# Design review: an antibody Fv against a Maribacter DUF4174 protein

The target is a DUF4174 domain-containing protein from Maribacter.

Target sequence: MRLSKIISTIILLTIAPMLYGQNITDYQWKNRLVFLVDDTIETPAMRSQLKSFLKQADALEDREILIIQLTPKEVVVYKRAKSKLSPDATYHHLSISKGFKGVLLVGKDGGVKLNRTFDVQPEVIFSLIDGMPMRKSELKKTKGNK

Starting heavy and light chains, each numbered sequentially: VH: EVQLVESGGGLVQPGGSLRLSCAASGFTFSDSQFSWVRQAPGKGLEWVSVITVVGSTYYADSVKGRFTISRHNSKNTLYLQMNSLRAEDTAVYYCARPYEGAIVWGQGTTVTVSS VL: DIVMTQSPSFLSASVGDRVTITCRASQGIKKGLAWYQQKPGKAPKLLIYAGDNLESGVPSRFSGSGSGTEFTLTISSLQPEDFATYYCQQQYDHLVMTFGQGTKLEIK

All structures and binding effects described here are computed predictions, and none has been measured.

## 1. Heavy E100L

Heavy E100, in CDR-H3, becomes leucine. The glutamate forms a salt bridge with target R32, hydrogen-bonds to the backbone of target K108 and lies against target G107, M132 and M134.

It seems from the prediction that the E100L variant binds far less strongly than the starting design. The antibody adopts a different pose, with the leucine backbone hydrogen-bonded to target E123. Leucine cannot replace the carboxylate's polar bonds, which probably anchor the original pose. The glutamate stays.

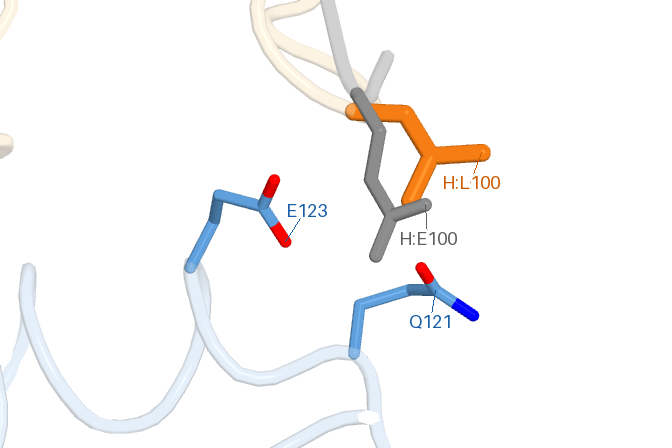
Heavy E100L near target Q121 and E123, with the old binder overlaid on the new pose, the old side chain gray, the new one orange and target residues blue. The close-ups each come from a single predicted structure, whose polar contacts are dashed; some don't hold up in repeat predictions, and the text doesn't count them.

## 2. Light Y92F

Light Y92, in CDR-L3, rests against target T25, and this change removes its hydroxyl.

The binder bearing Y92F is predicted to perform like the starting design. The ring still meets target T25 and its backbone hydrogen-bonds to target Q28, while light K30 gains a bond to the target T25 backbone. The hydroxyl appears dispensable, but the change is not kept.

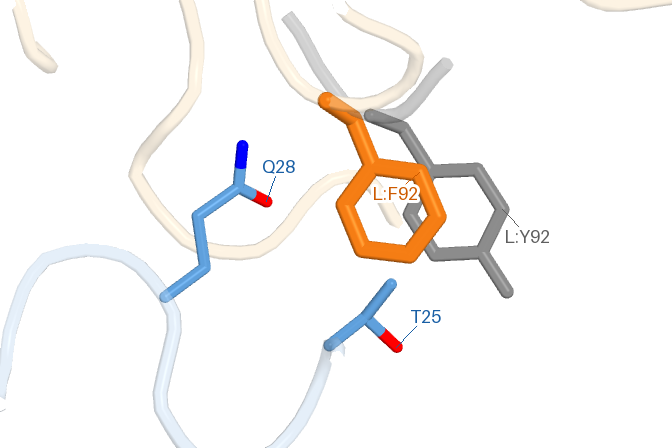
Light Y92F beside target T25 and Q28.

## 3. Light K30S and H94Y

Light K30, which forms a salt bridge from CDR-L1 to target D26, becomes serine. Light H94, a CDR-L3 residue lying on target G110 and G111, becomes tyrosine.

Following these changes, the binder is expected to bind more weakly, and both are dropped. The serine makes no stable contact. The tyrosine covers both glycines and reaches target H93, hydrogen-bonding to its backbone. The lost salt bridge may outweigh that gain, though the two effects cannot be separated.

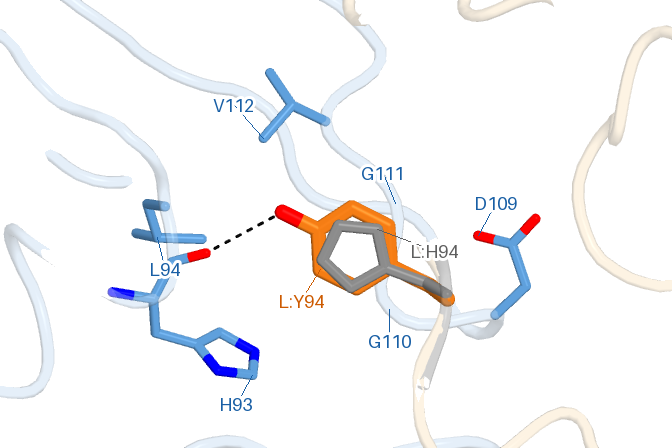
Light H94Y with target H93, L94 and D109 to V112.

## 4. Heavy T52N and light H94F

Heavy T52, in CDR-H2, has no lasting target contact and becomes asparagine. Light H94, against target G110 and G111, becomes phenylalanine.

In the model, this variant seems to bind less strongly than the starting design. The asparagine only grazes target S95, the phenylalanine keeps the glycine contacts, and heavy E100 gains contacts with target D109. These contacts do not explain the loss. Neither change is kept.

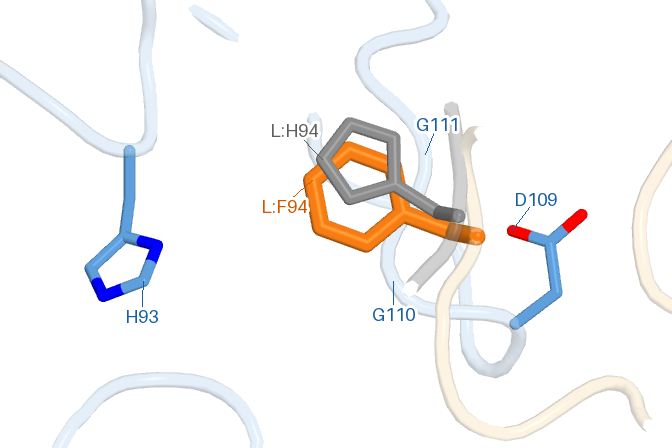
Light H94F with target H93 and D109 to G111.

## 5. Heavy V53I

Heavy V53, in CDR-H2, sits against target V112. Isoleucine lengthens it by one carbon.

The binder bearing V53I is predicted to outperform the starting design and becomes the best design so far. The isoleucine keeps target V112 and reaches target L114 and N115, while the heavy E100 backbone gains hydrogen bonds to target D109 and M134. The longer hydrophobic side chain probably fills space along the target strand.

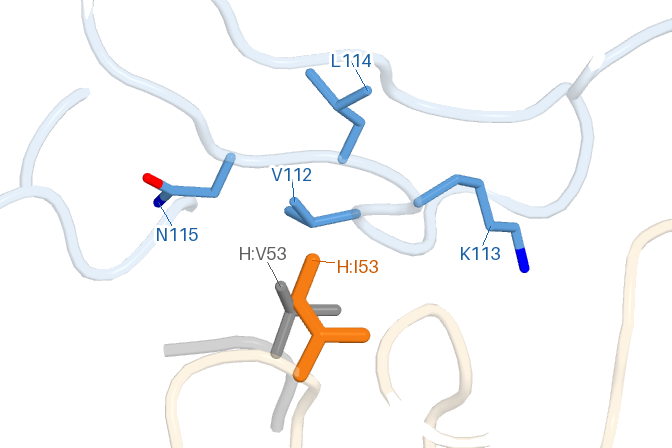
Heavy V53I beside target V112 to N115.

## 6. Heavy D31G

Heavy D31, in CDR-H1, becomes glycine. The aspartate forms a salt bridge with target R116 in the starting design, but only brushes target K113 and L128 in the best design so far.

Following D31G, the binder is predicted to bind more strongly, and the change is carried forward. The glycine just skims target K113, so no new contact explains the gain. It may relax the loop or remove a charge that now lacks a good partner.

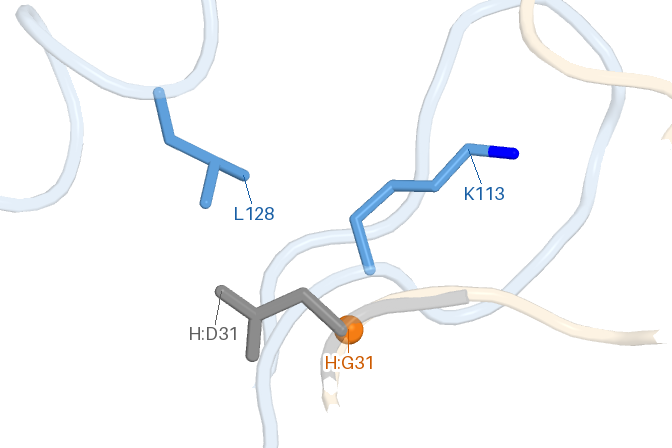
Heavy D31G near target K113 and L128.

## 7. Light H94F

Light H94 becomes phenylalanine, this time alone. The histidine now hydrogen-bonds to the target G110 backbone as well as covering target G110 and G111.

The modelled H94F variant seems to bind about as strongly as the best design so far and is not kept. The ring stays on the glycines without the hydrogen bond, and heavy E100 settles against target D109. Packing may make up for the lost bond. This casts suspicion on heavy T52N in variant 4, although the background differs.

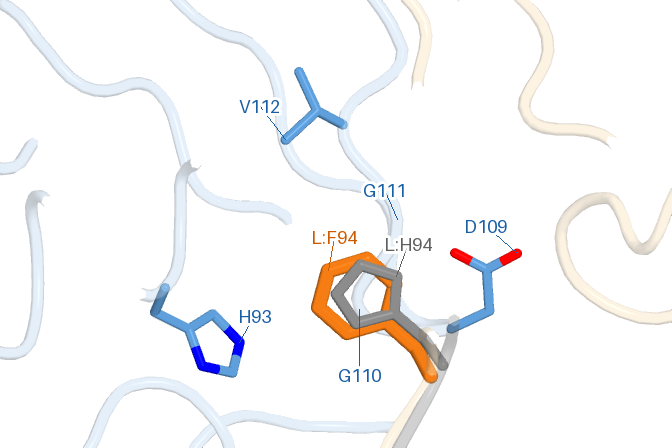
Light H94F with target H93 and D109 to V112.

## 8. Heavy Q33R

Heavy Q33, a CDR-H1 residue with no consistent target contact, becomes arginine.

The binder bearing Q33R is predicted to fall far short of the best design so far, so the glutamine stays. The antibody cannot be placed reliably on the target, which leaves no contacts to interpret. A longer, positively charged side chain may disturb the neighboring loops.

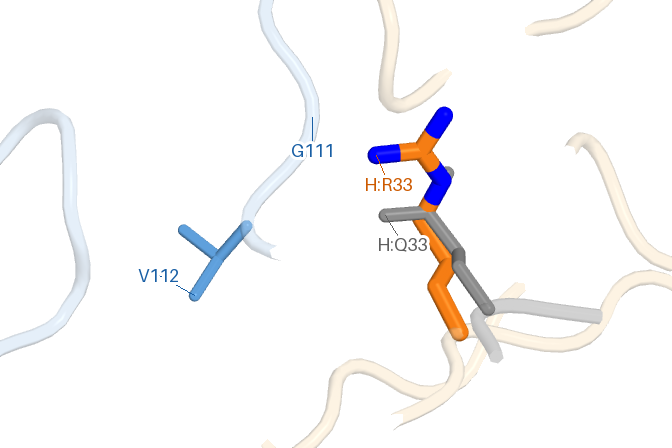
Heavy Q33R with target G111 and V112.

## 9. Light G32N

Light G32, in CDR-L1, makes faint contact with target W29 and becomes asparagine.

Following G32N, computed binding is much weaker, and the change is dropped. The asparagine does hydrogen-bond to target W29. However, light A50 and Q91 also pack around that tryptophan, and an added side chain may crowd their fit.

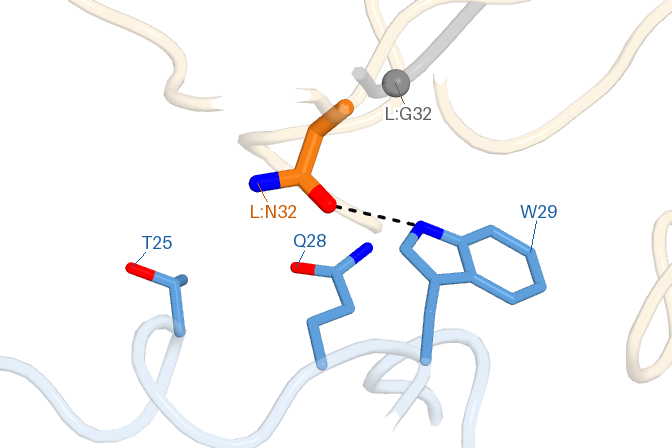
Light G32N beside target T25, Q28 and W29.

## 10. Light G32H

The same light G32, at the edge of target W29, becomes histidine.

It seems from the prediction that the G32H variant binds far less strongly than the best design so far. The histidine lies against target Q28 and W29 and hydrogen-bonds to the target T25 backbone. Both replacements add contacts yet fare poorly, suggesting that the site needs glycine's small size or backbone freedom. The glycine stays.

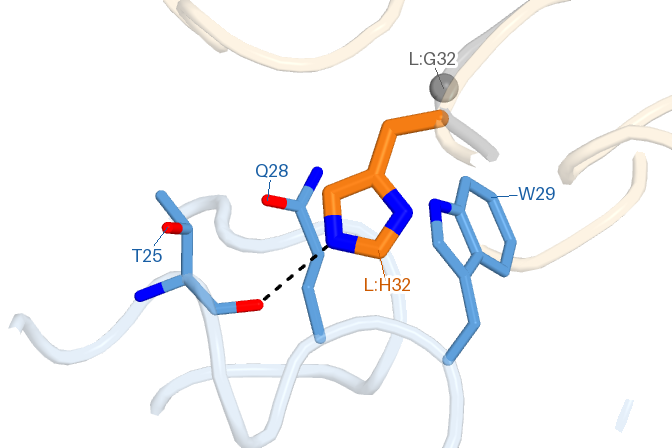
Light G32H beside target T25, Q28 and W29.

## 11. Heavy G31I and light Y92F

Heavy G31, which skims target K113, becomes isoleucine. Light Y92, resting on target T25, becomes phenylalanine.

The binder bearing both changes is expected to underperform the best design so far, and neither is kept. The isoleucine meets target L128, the phenylalanine retains target T25, and heavy E100 adds packing with target D109. Since Y92F alone is neutral in the starting design, loss of the glycine is the likelier cause, but no variant isolates it.

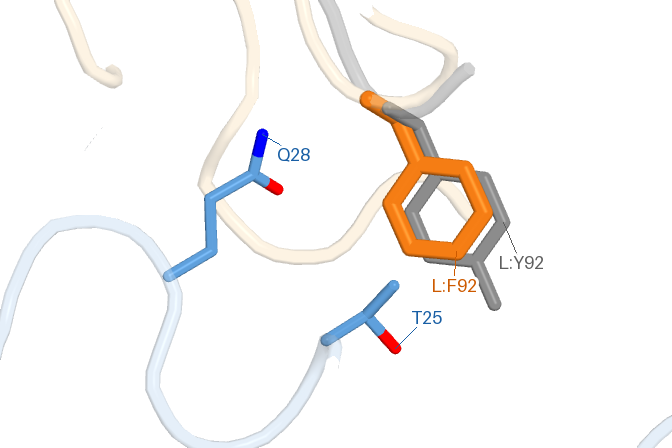
Light Y92F with target T25 and Q28.

## 12. Light Y49F

Light Y49, a framework residue against target M134, loses its hydroxyl.

Following Y49F, the binder is predicted to bind more weakly, so the tyrosine stays. The ring still touches target M134. Light N53 gains contacts with target M134 and K141, and the light Y92 backbone bonds to target Q28, but heavy E100 loses its backbone hydrogen bond with target M134. The hydroxyl may help hold that central region in position.

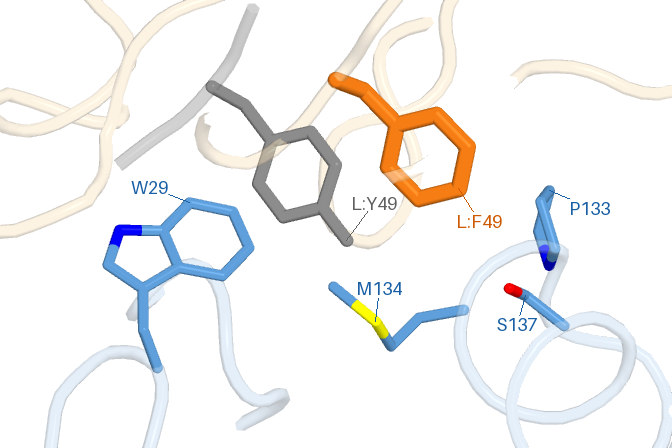
Light Y49F among target W29, P133, M134 and S137.

## 13. Light Y92L and H94F

Light Y92, on target T25, becomes leucine. Light H94, which covers target G110 and G111 and hydrogen-bonds to the backbone of the former, becomes phenylalanine.

In the model, this variant seems to bind more strongly than the best design so far, and both changes are carried forward. The leucine keeps target T25, and the phenylalanine spans target D109 to G111. Heavy Y58 gains a hydrogen bond to target S95, while heavy E100 trades packing against target R32 for target D109, keeping its salt bridge.

The two nonpolar side chains may seat CDR-L3 better. H94F alone is neutral, so the gain could come from the leucine or from the combination.

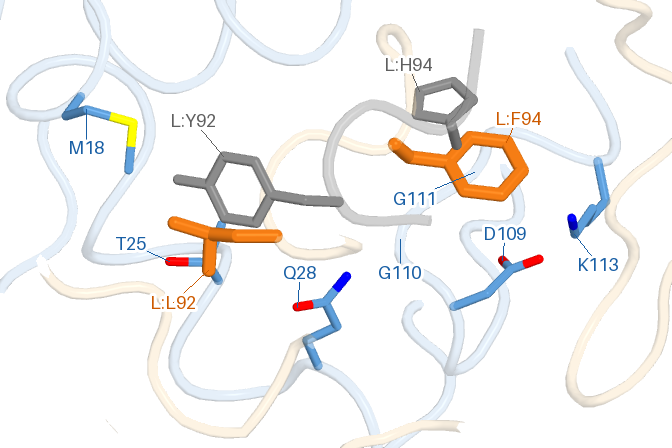
Light Y92L and H94F with target residues including T25, Q28 and D109 to G111.

## 14. Heavy A102H and light Q27N

Heavy A102, in CDR-H3, touches target P133 and becomes histidine. Light Q27, in CDR-L1, has no stable target contact and becomes asparagine.

The binder bearing these changes is predicted to perform like the best design so far, and neither is kept. The histidine still meets target P133 and the asparagine finds no steady partner, which probably explains the similar result.

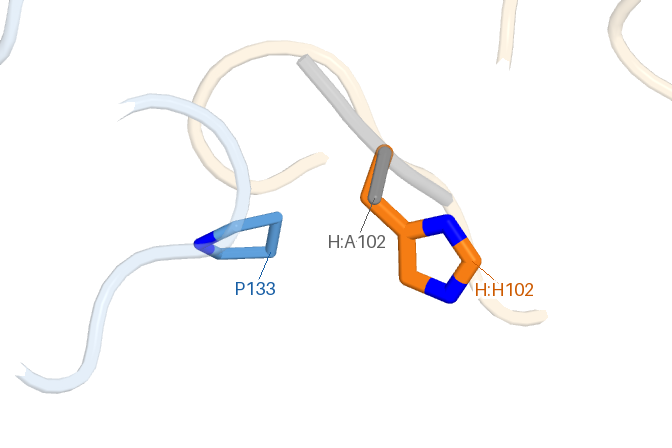
Heavy A102H beside target P133.

## The final design and what the target wants

Variant 13 is the best overall, carrying heavy D31G and V53I with light Y92L and H94F. It is predicted to bind far more strongly than the starting design, and its interface is modelled with confidence.

Final sequences: VH: EVQLVESGGGLVQPGGSLRLSCAASGFTFSGSQFSWVRQAPGKGLEWVSVITIVGSTYYADSVKGRFTISRHNSKNTLYLQMNSLRAEDTAVYYCARPYEGAIVWGQGTTVTVSS VL: DIVMTQSPSFLSASVGDRVTITCRASQGIKKGLAWYQQKPGKAPKLLIYAGDNLESGVPSRFSGSGSGTEFTLTISSLQPEDFATYYCQQQLDFLVMTFGQGTKLEIK

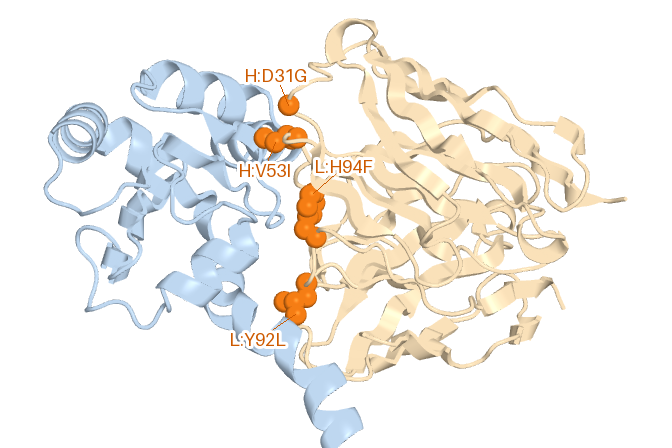
The final complex, with the target pale blue, the binder pale orange and the side chains that differ from the start shown as orange spheres.

The predictions favor a glutamate at heavy 100, pairing with target R32 and hydrogen-bonding to target K108, D109 and M134. Beside it, heavy Y99 and A102 cover target P133, and light 49 does better as tyrosine than phenylalanine against target M134. Light Y49, A50 and Q91 surround target W29, with glycine strongly preferred at light 32.

Around this core, they favor isoleucine at heavy 53 along target V112 to L114, and glycine at heavy 31. Light L92 and F94 are favored as a pair, meeting target T25 and the target D109 to G111 loop respectively. The salt bridge from light K30 to target D26 is probably worth preserving.

The changes predicted to cost the most are leucine at heavy 100, arginine at heavy 33, and asparagine or histidine at light 32. An extra contact alone is a poor reason to keep a change, since several variants gain contacts while their predicted binding weakens.